# Designing a nanobody against CutA

The target is the divalent-cation tolerance protein CutA from Betaproteobacteria.

Target sequence: MNPILIITNMPDKMRALTLAEKLISKRLAACVNVQAECTSVYRWQDKIETTREVPIFIKTLAQHYIQVEKAIKAAHPDELPEIITVPISGGLPAYLRWIADETLILDKK

Starting nanobody, numbered sequentially along the chain: EVQLVESGGGLVQAGESLRLSCAASGSPVSENAVGWYRQPPGKQREGVAAILRNGYIDYAESVKGRFAISKANAKNTVYLQMNSLRPEDTAVYYCKVDVDLDDYWGQGTQVTVSS

The two are predicted to dock like this:
């Protein structure tokens, strides 16, 4: 199993919460941490922007990345949402096993 | 096909109440997360209230204590009760239903609150 952390920022808490619930209900993630609002500073179209966003941490397996990406893009208003992955190089073995167990998707055919 | 139709908007004075309705078809609101969003003039659409599939309800801080989201599963309808309305609540209000990995939006209903 290849556990990963997917990080994305939603424009508000409501979108973050509904995306989190959707990912859990579809077993595309084992846990989604909806963080406190942050201030993002970045360059966009040659301007320095300052915005408020809600980061979320999505704990899942690498095999689910494509489906999670699709869900984020569908829920995110921006054309280029921030979506990055971080490999989980280790952790409590029972917790890592729990991530795999909760994201087990059986063939529906 | 999932379709959402909002109604109940209008012009009201500050301090008054409105109740918005969102009639859904093509998917049951009982099985999906539902929510209300608004777009104030010249601003981006923002979240107002949501009900998750497990019944968890959350509100934007600016509307807590004044607005109440609910749903009537038998009528396949989502409601937003808006009390103690303020001019800053003026916006187009949109219903959203999350079906599978997709979001579905209504066409919006205008709420205008005069001082």
């Amino acid at each position: 199993m290849n556990p990963i952390l997917i990080i994305t920022n939603m424009p508000d808490k409501m979108r973050a919460l509904t995306l989190a619930e959707k990912l859990i209900s579809k077993r595309l993630a084992a846990c989604v941490n909806v963080q406190a609002e942050c201030t993002s500073v970045y360059r966009w179209q040659d301007k320095i922007e300052t915005t408020r966003e809600v980061p979320i941490f999505i704990k899942t397996l690498a095999q689910h990345y494509i489906q999670v990406e699709k869900a984020i893009k569908a829920a995110h208003p921006d054309e280029l949402p921030e979506i990055i992955t971080v490999p989980i190089s280790g952790g409590l073995p029972a917790y890592l096993r729990w991530i795999a167990d909760e994201t087990l998707i059986l063939d529906k055919k | 096909e999932v379709q959402l139709v909002e109604s109940g908007g209008g012009l009201v004075q500050a301090g008054e109440s409105l109740r918005l309705s969102c009639a859904a078809s093509g998917s049951p609101v009982s099985e999906n997360a539902v929510g209300w969003y608004r777009q104030p003039p010249g601003k981006q659409r923002e979240g107002v209230a949501a009900i998750l599939r497990n019944g968890y309800i959350d509100y934007a801080e600016s509307v807590k204590g004044r607005f109440a989201i609910s749903k009537a599963n038998a009528k396949n309808t989502v409601y937003l009760q808006m009390n103690s309305l303020r001019p800053e609540d003026t916006a187009v209000y949109y219903c959203k239903v999350d079906v599978d990995l997709d979001d579905y939006w209504g066409q919006g209903t205008q709420v205008t609150v005069s001082s």

All structures here are models of the target with its binder, and the binding outcomes drawn from them are predicted, not measured.

## D100G

The starting design is our first baseline. In its CDR3, D100 lies against target K26 and forms a salt bridge with it. Changing it to glycine is predicted to boost binding, and this mutant becomes the baseline.

G100 only grazes the target, but binder L101 now reaches K26 and binder L52 meets target L17. In the nanobody framework, the G47 backbone gains a hydrogen bond to target D12, and R45 loses an unfavorable approach to target R15. Glycine's flexibility may let the binder settle in a way that outweighs the lost salt bridge.

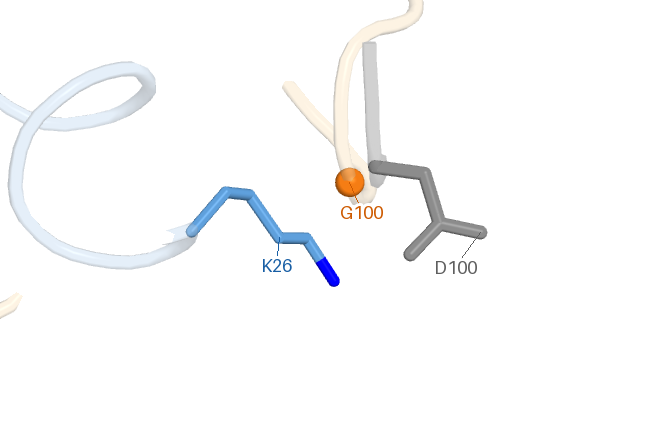
D100G beside target K26, with the old side chain in gray, the new one in orange and target residues in blue. The close-ups each come from a single predicted structure, whose polar contacts are dashed; the description keeps to bonds found in a majority of the models.

## D58E

Binder D58, in CDR2, pairs with the charge of target K13 and touches L17. The calculation favors glutamate here, so we carry it forward.

E58 keeps both interactions and also rests against target M14. Its extra methylene probably adds nonpolar contact while leaving the carboxylate within reach of the lysine.

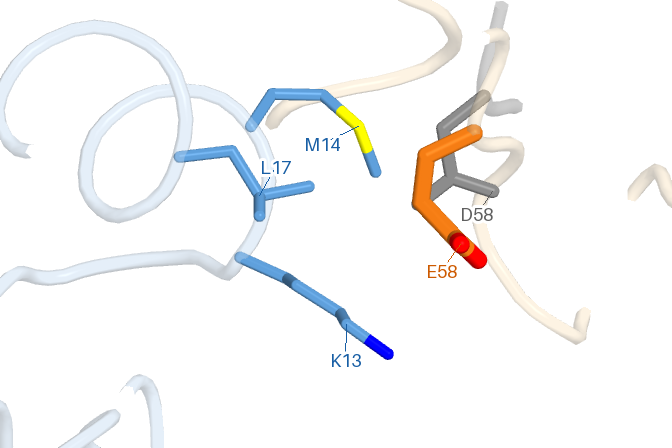
D58E with target K13, M14 and L17.

## D98E

In CDR3, D98 hydrogen-bonds to target T18 and leans on K22. Lengthening it to glutamate is predicted to diminish binding sharply, and the baseline stands.

Both contacts survive, but the carboxylate now comes close to target E21. Repulsion between the two acids is the likely cost of the added reach.

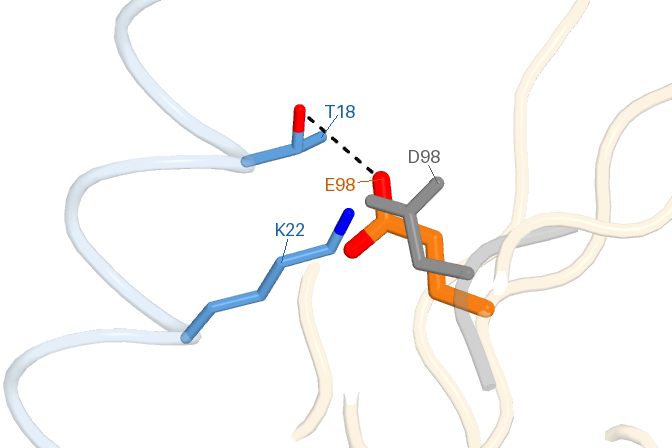
D98E with target T18 and K22.

## L101Y and D102N

These changes are neighbors in CDR3, where L101 lies against target K22 and K26 and D102 just brushes K22. The pair is strongly disfavored by the calculation, and neither is kept.

Y101 retains only K26, N102 makes no lasting contact, and binder K96 loses its hydrogen bond to target T18. A rigid ring may fit between the lysines less well than leucine, though we cannot separate that from the loss of charge at 102.

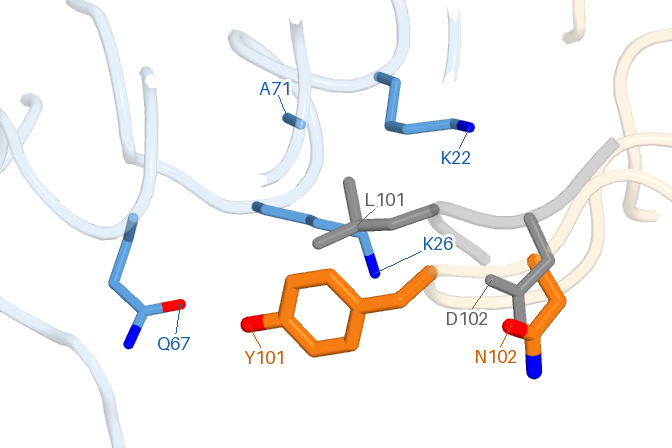
L101Y and D102N with target K22, K26, Q67 and A71.

## V29I and D103G

V29, in CDR1, has no stable contact with the target, whereas D103, in CDR3, forms a salt bridge with target K22. Together the changes leave predicted binding about the same, so the baseline stays.

I29 remains out of contact and G103 scarcely reaches K22. Binder K96 and D98 both lose their hydrogen bonds to target T18, and K96 sits near the like charge of K22. However, D98 takes up a salt bridge with that lysine, which may offset the losses.

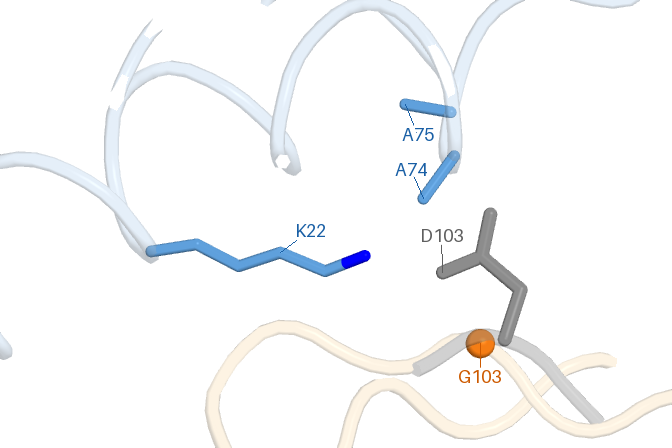
D103G with target K22, A74 and A75.

## D103Y

This mutant replaces binder D103, the salt-bridge partner of target K22, with tyrosine. Predicted binding is diminished, and we keep the aspartate.

The ring lies against target K22, A74 and A75, and the backbones of binder G100 and D102 hydrogen-bond to K22. Meanwhile binder K96 and D98 let go of target T18, and binder L101 leaves target K26. Unlike the glycine mutant, this one gains no replacement salt bridge, and the ring may also push the loop out of place.

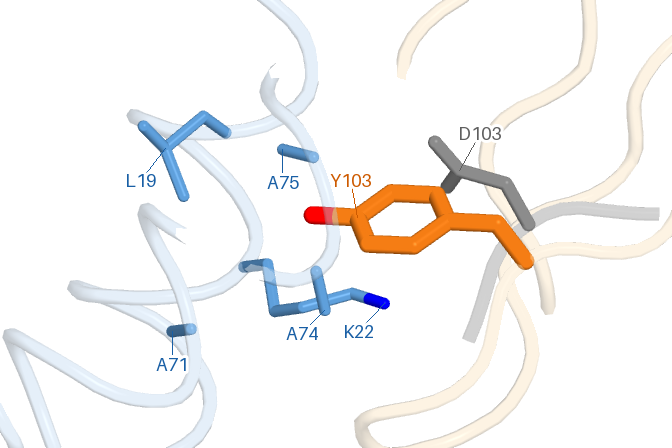
D103Y with target L19, K22, A71, A74 and A75.

## E31G and R53A

E31, in CDR1, makes no steady contact. R53, in CDR2, formed a salt bridge with target E21 in the starting design, but in the baseline it holds E21 through a backbone hydrogen bond. The double change is favored by the calculation and becomes the new baseline.

A53 preserves that bond, the backbone of binder N54 adds another to E21, and G31 stays clear of the target. The main chain seems to do the work at this turn, although either change could be responsible for the gain.

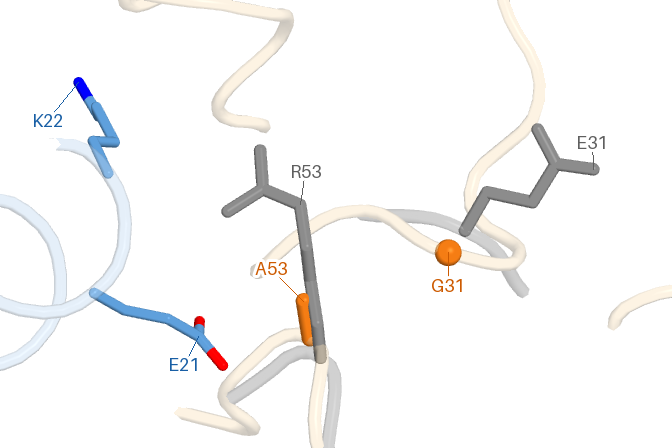
R53A and E31G with target E21 and K22.

## D102E

Binder D102 sits at the edge of the CDR3 contact, only skimming target K22. With glutamate the calculation sees essentially no difference, and the baseline is unchanged.

E102 finds no regular partner. That is consistent with an exposed position where either acid will do.

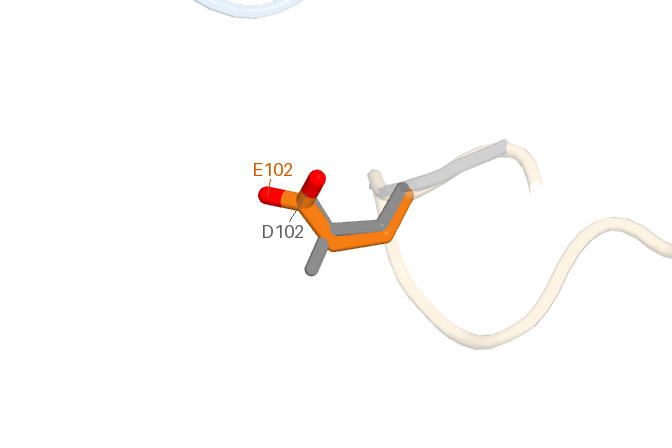
D102E, with no target residue close enough to be drawn.

## D98L and D103S

Both of these CDR3 aspartates now form salt bridges with target K22, and D98 also hydrogen-bonds to T18. Replacing the two is predicted to diminish binding greatly, so the mutant is dropped.

The nanobody adopts a different pose, with L98 against target L28, its backbone bonded to target Q67, and S103 bonded to target K26. Removing both acidic partners of K22 plausibly unseats the loop, but the changes cannot be judged individually.

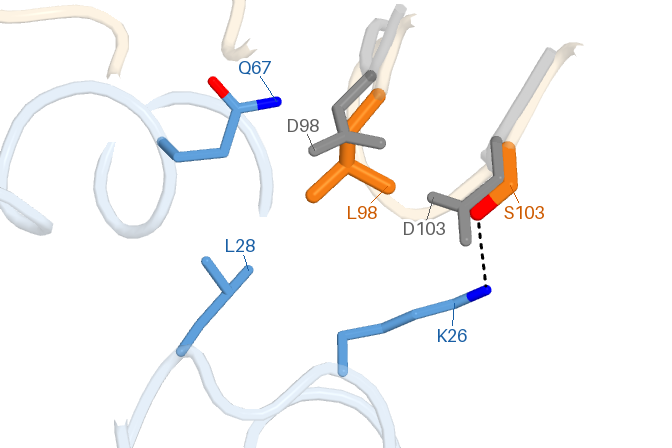
D98L and D103S with target K26, L28 and Q67, the baseline binder superposed on the mutant's pose.

## N54D

In CDR2, N54 makes a backbone hydrogen bond to target E21. The calculation heavily disfavors aspartate, and asparagine stays.

The binder docks differently, bringing D54 against target Q63 and I66. Since the two side chains are nearly the same shape, the likely problem is a negative charge that would sit beside E21 in the baseline pose.

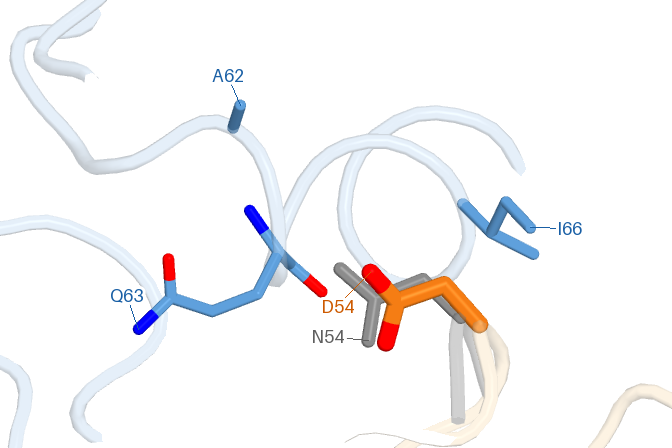
N54D with target A62, Q63 and I66, the baseline binder superposed on the mutant's pose.

## A50L

A50, at the start of CDR2, rests on target M14. Leucine is predicted to diminish binding and is not carried forward.

L50 reaches target L17 as well as M14, and binder D98 gains packing against target T18. But binder A33 loses T18, and the backbone bonds from framework R45 and G47 to target R15 and D12 disappear. Leucine may be long enough to prop the surfaces apart.

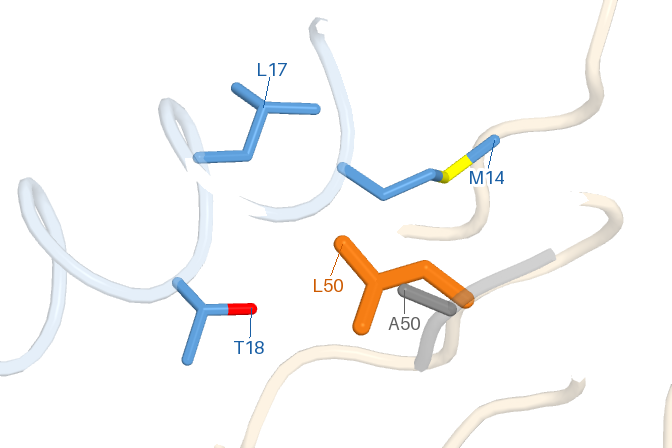
A50L with target M14, L17 and T18.

## L101Q

In the baseline's CDR3, L101 contacts target K26 and L28. Glutamine is disfavored by the calculation, so leucine remains.

Q101 only glances off target K22, K26, K70 and A74, and binder K96 loses its bond to target T18. A polar amide is probably a poor match for a patch formed by leucine and the hydrocarbon stems of lysines.

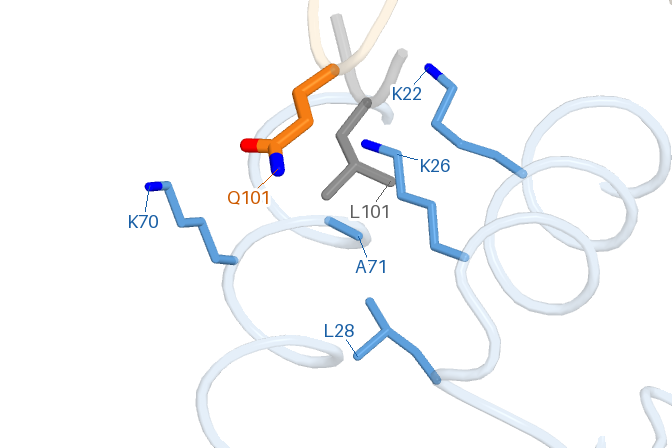
L101Q with target K22, K26, L28, K70 and A71.

## L52Y

Binder L52, in CDR2, sits on target L17, T18 and E21, along one helix. Tyrosine brings a large drop in predicted binding and is set aside.

The binder moves to another pose, where Y52 touches target Q63, H64 and I105 and hydrogen-bonds to the I105 backbone. The ring probably cannot fit where leucine lay against the helix.

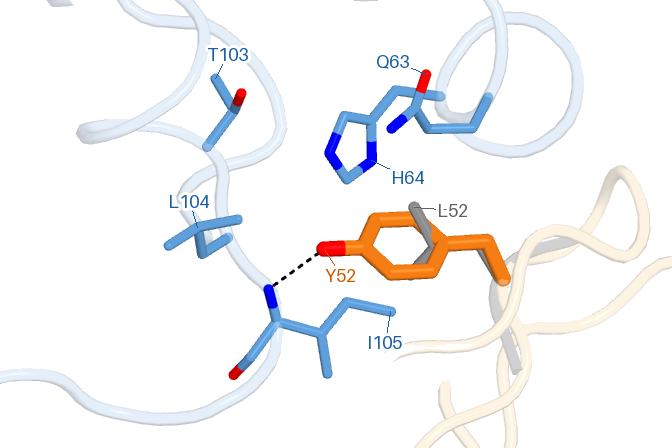
L52Y with target Q63, H64, T103, L104 and I105, the baseline binder superposed on the mutant's pose.

## A50V

We return to binder A50 and its contact with target M14, this time with valine. The change is predicted to boost binding, and the baseline now includes it.

V50 still sits on M14, while binder D98 trades its hydrogen bond to target T18 for packing. The framework bonds lost with leucine are retained. The contacts alone do not explain the gain, but valine may fill a small space that leucine overfills.

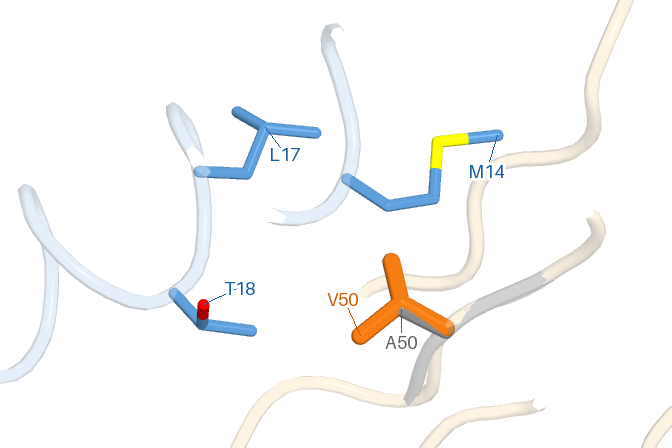
A50V with target M14, L17 and T18.

## L52W

Tryptophan now replaces binder L52, which lies across target L17, T18 and E21. The calculation strongly disfavors it, and the baseline holds.

The model settles on no reliable arrangement, so there are no new contacts to interpret. As with tyrosine, excess bulk is a reasonable suspicion.

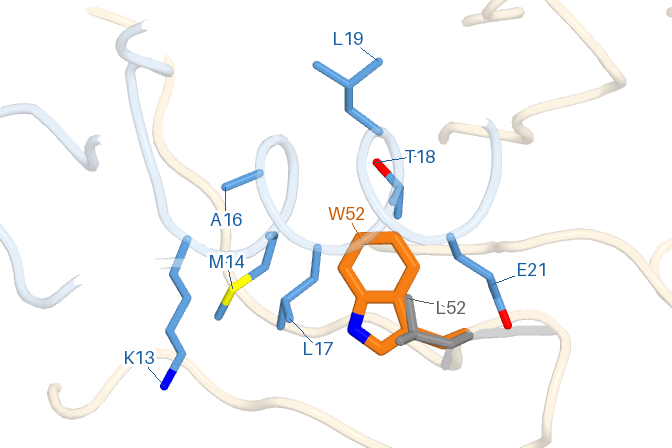
L52W laid onto the baseline pose, with target residues including M14, L17, T18 and E21.

## L101G

In CDR3, L101 currently spans target K22, K26 and L28. Removing its side chain is predicted to diminish binding, so we retain leucine.

G101 offers a backbone hydrogen bond to K22, but the packing is gone, and binder A33, L52 and K96 all lose contact with target T18. Taken with the glutamine mutant, this suggests that leucine's nonpolar contact helps seat the wider interface.

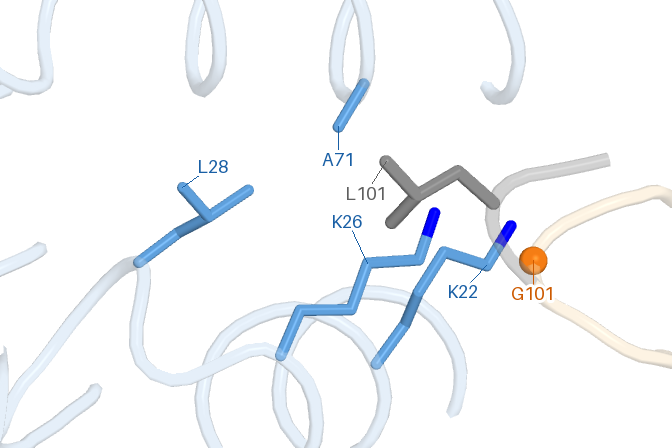
L101G with target K22, K26, L28 and A71.

## E58L

Binder E58, in CDR2, lies along target K13 and L17 and forms a salt bridge with K13. With leucine, predicted binding falls steeply, and the change is discarded.

L58 touches target K13 and M14 but cannot pair with a charge. Binder Y37, G47 and K96 also lose their contacts with target M14, D12 and T18, respectively. The salt bridge may anchor this end of the interface.

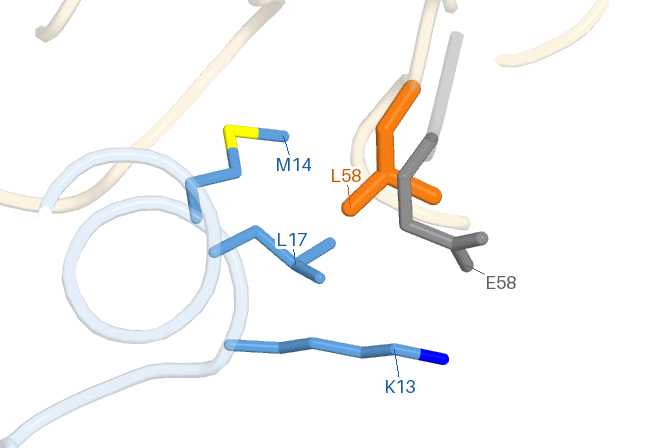
E58L with target K13, M14 and L17.

## L52F

Here phenylalanine takes the place of binder L52 against target L17, T18 and E21. It is predicted to diminish binding severely, leaving the baseline as it is.

No trustworthy pose emerges. Phenylalanine has no polar group, so size and shape are the likeliest problem shared by the aromatic replacements.

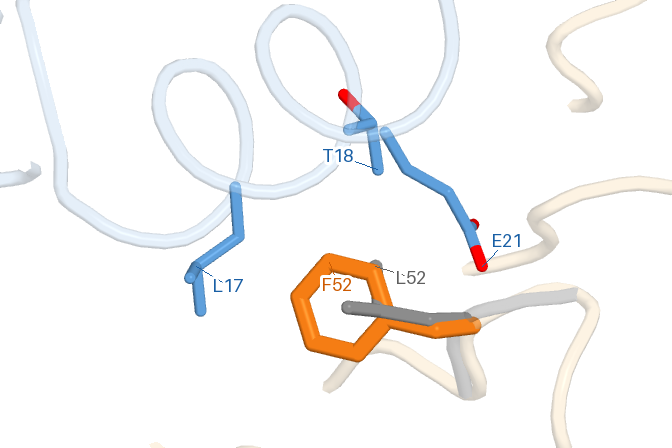
L52F laid onto the baseline pose, with target L17, T18 and E21.

## E58V

This mutant substitutes valine for binder E58, which contacts target L17 and pairs with K13. The calculation disfavors it by a wide margin, and glutamate is kept.

V58 packs against target M14 and L17 but has lost K13. As with leucine, nonpolar contact apparently cannot make up for the missing charge pair.

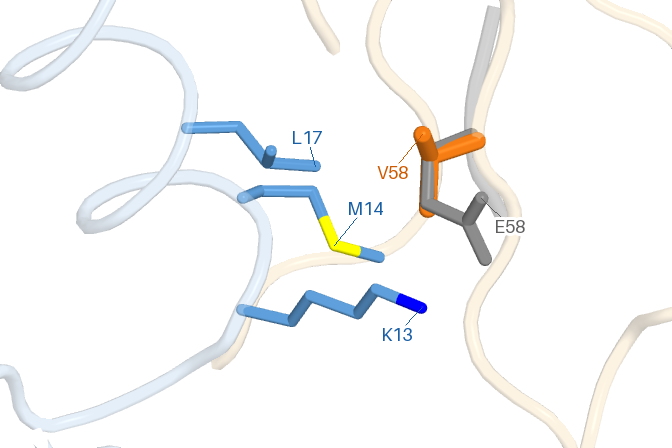
E58V with target K13, M14 and L17.

## The resulting design

The best design is the baseline established by A50V, carrying E31G, A50V, R53A, D58E and D100G. Its predicted binding is far better than that of the starting nanobody, and its interface is modeled with confidence.

Final sequence: EVQLVESGGGLVQAGESLRLSCAASGSPVSGNAVGWYRQPPGKQREGVAVILANGYIEYAESVKGRFAISKANAKNTVYLQMNSLRPEDTAVYYCKVDVGLDDYWGQGTQVTVSS

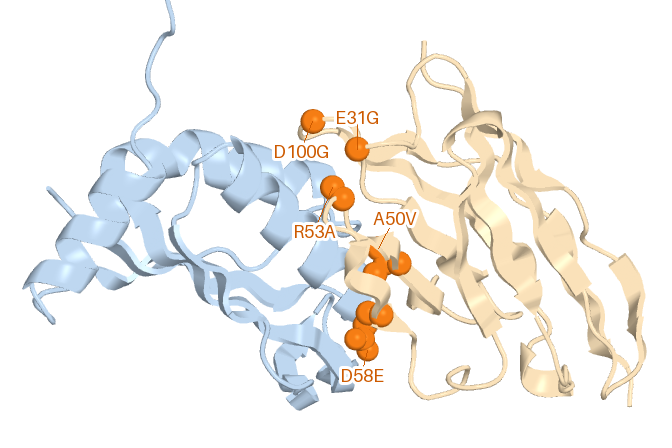
The final complex, with the target in pale blue, the binder in pale orange and side chains that differ from the start as orange spheres.

## What CutA wants from a binder

The predictions favor a close fit along the target's helical surface from K13 to K26. Compact aliphatic side chains suit the nonpolar contacts: binder V50 on target M14, binder L52 across target L17, T18 and E21, and binder L101 against target K22, K26 and L28. Binder A33 and K96 also engage target T18, while the framework meets target D12, M14 and R15 through G47, Y37 and R45.

The calculation also favors well-placed acids. Target K13 calls for one at binder position 58, preferably glutamate. Target K22 pairs with binder D98 and D103, of which D103 appears the more dispensable. Target E21 can be held by the backbone of binder A53 and N54, and glycine at binder position 100 is preferred to an aspartate paired with target K26.

The predictions argue against bringing negative charge near target E21, as binder E98 does and D54 presumably would. On the binder they also disfavor aromatic rings at 52, tyrosine at 103, leucine at 50, nonpolar replacements at 58, and glutamine or glycine at 101. New contacts at one position seem to help only when the rest of the interface stays seated.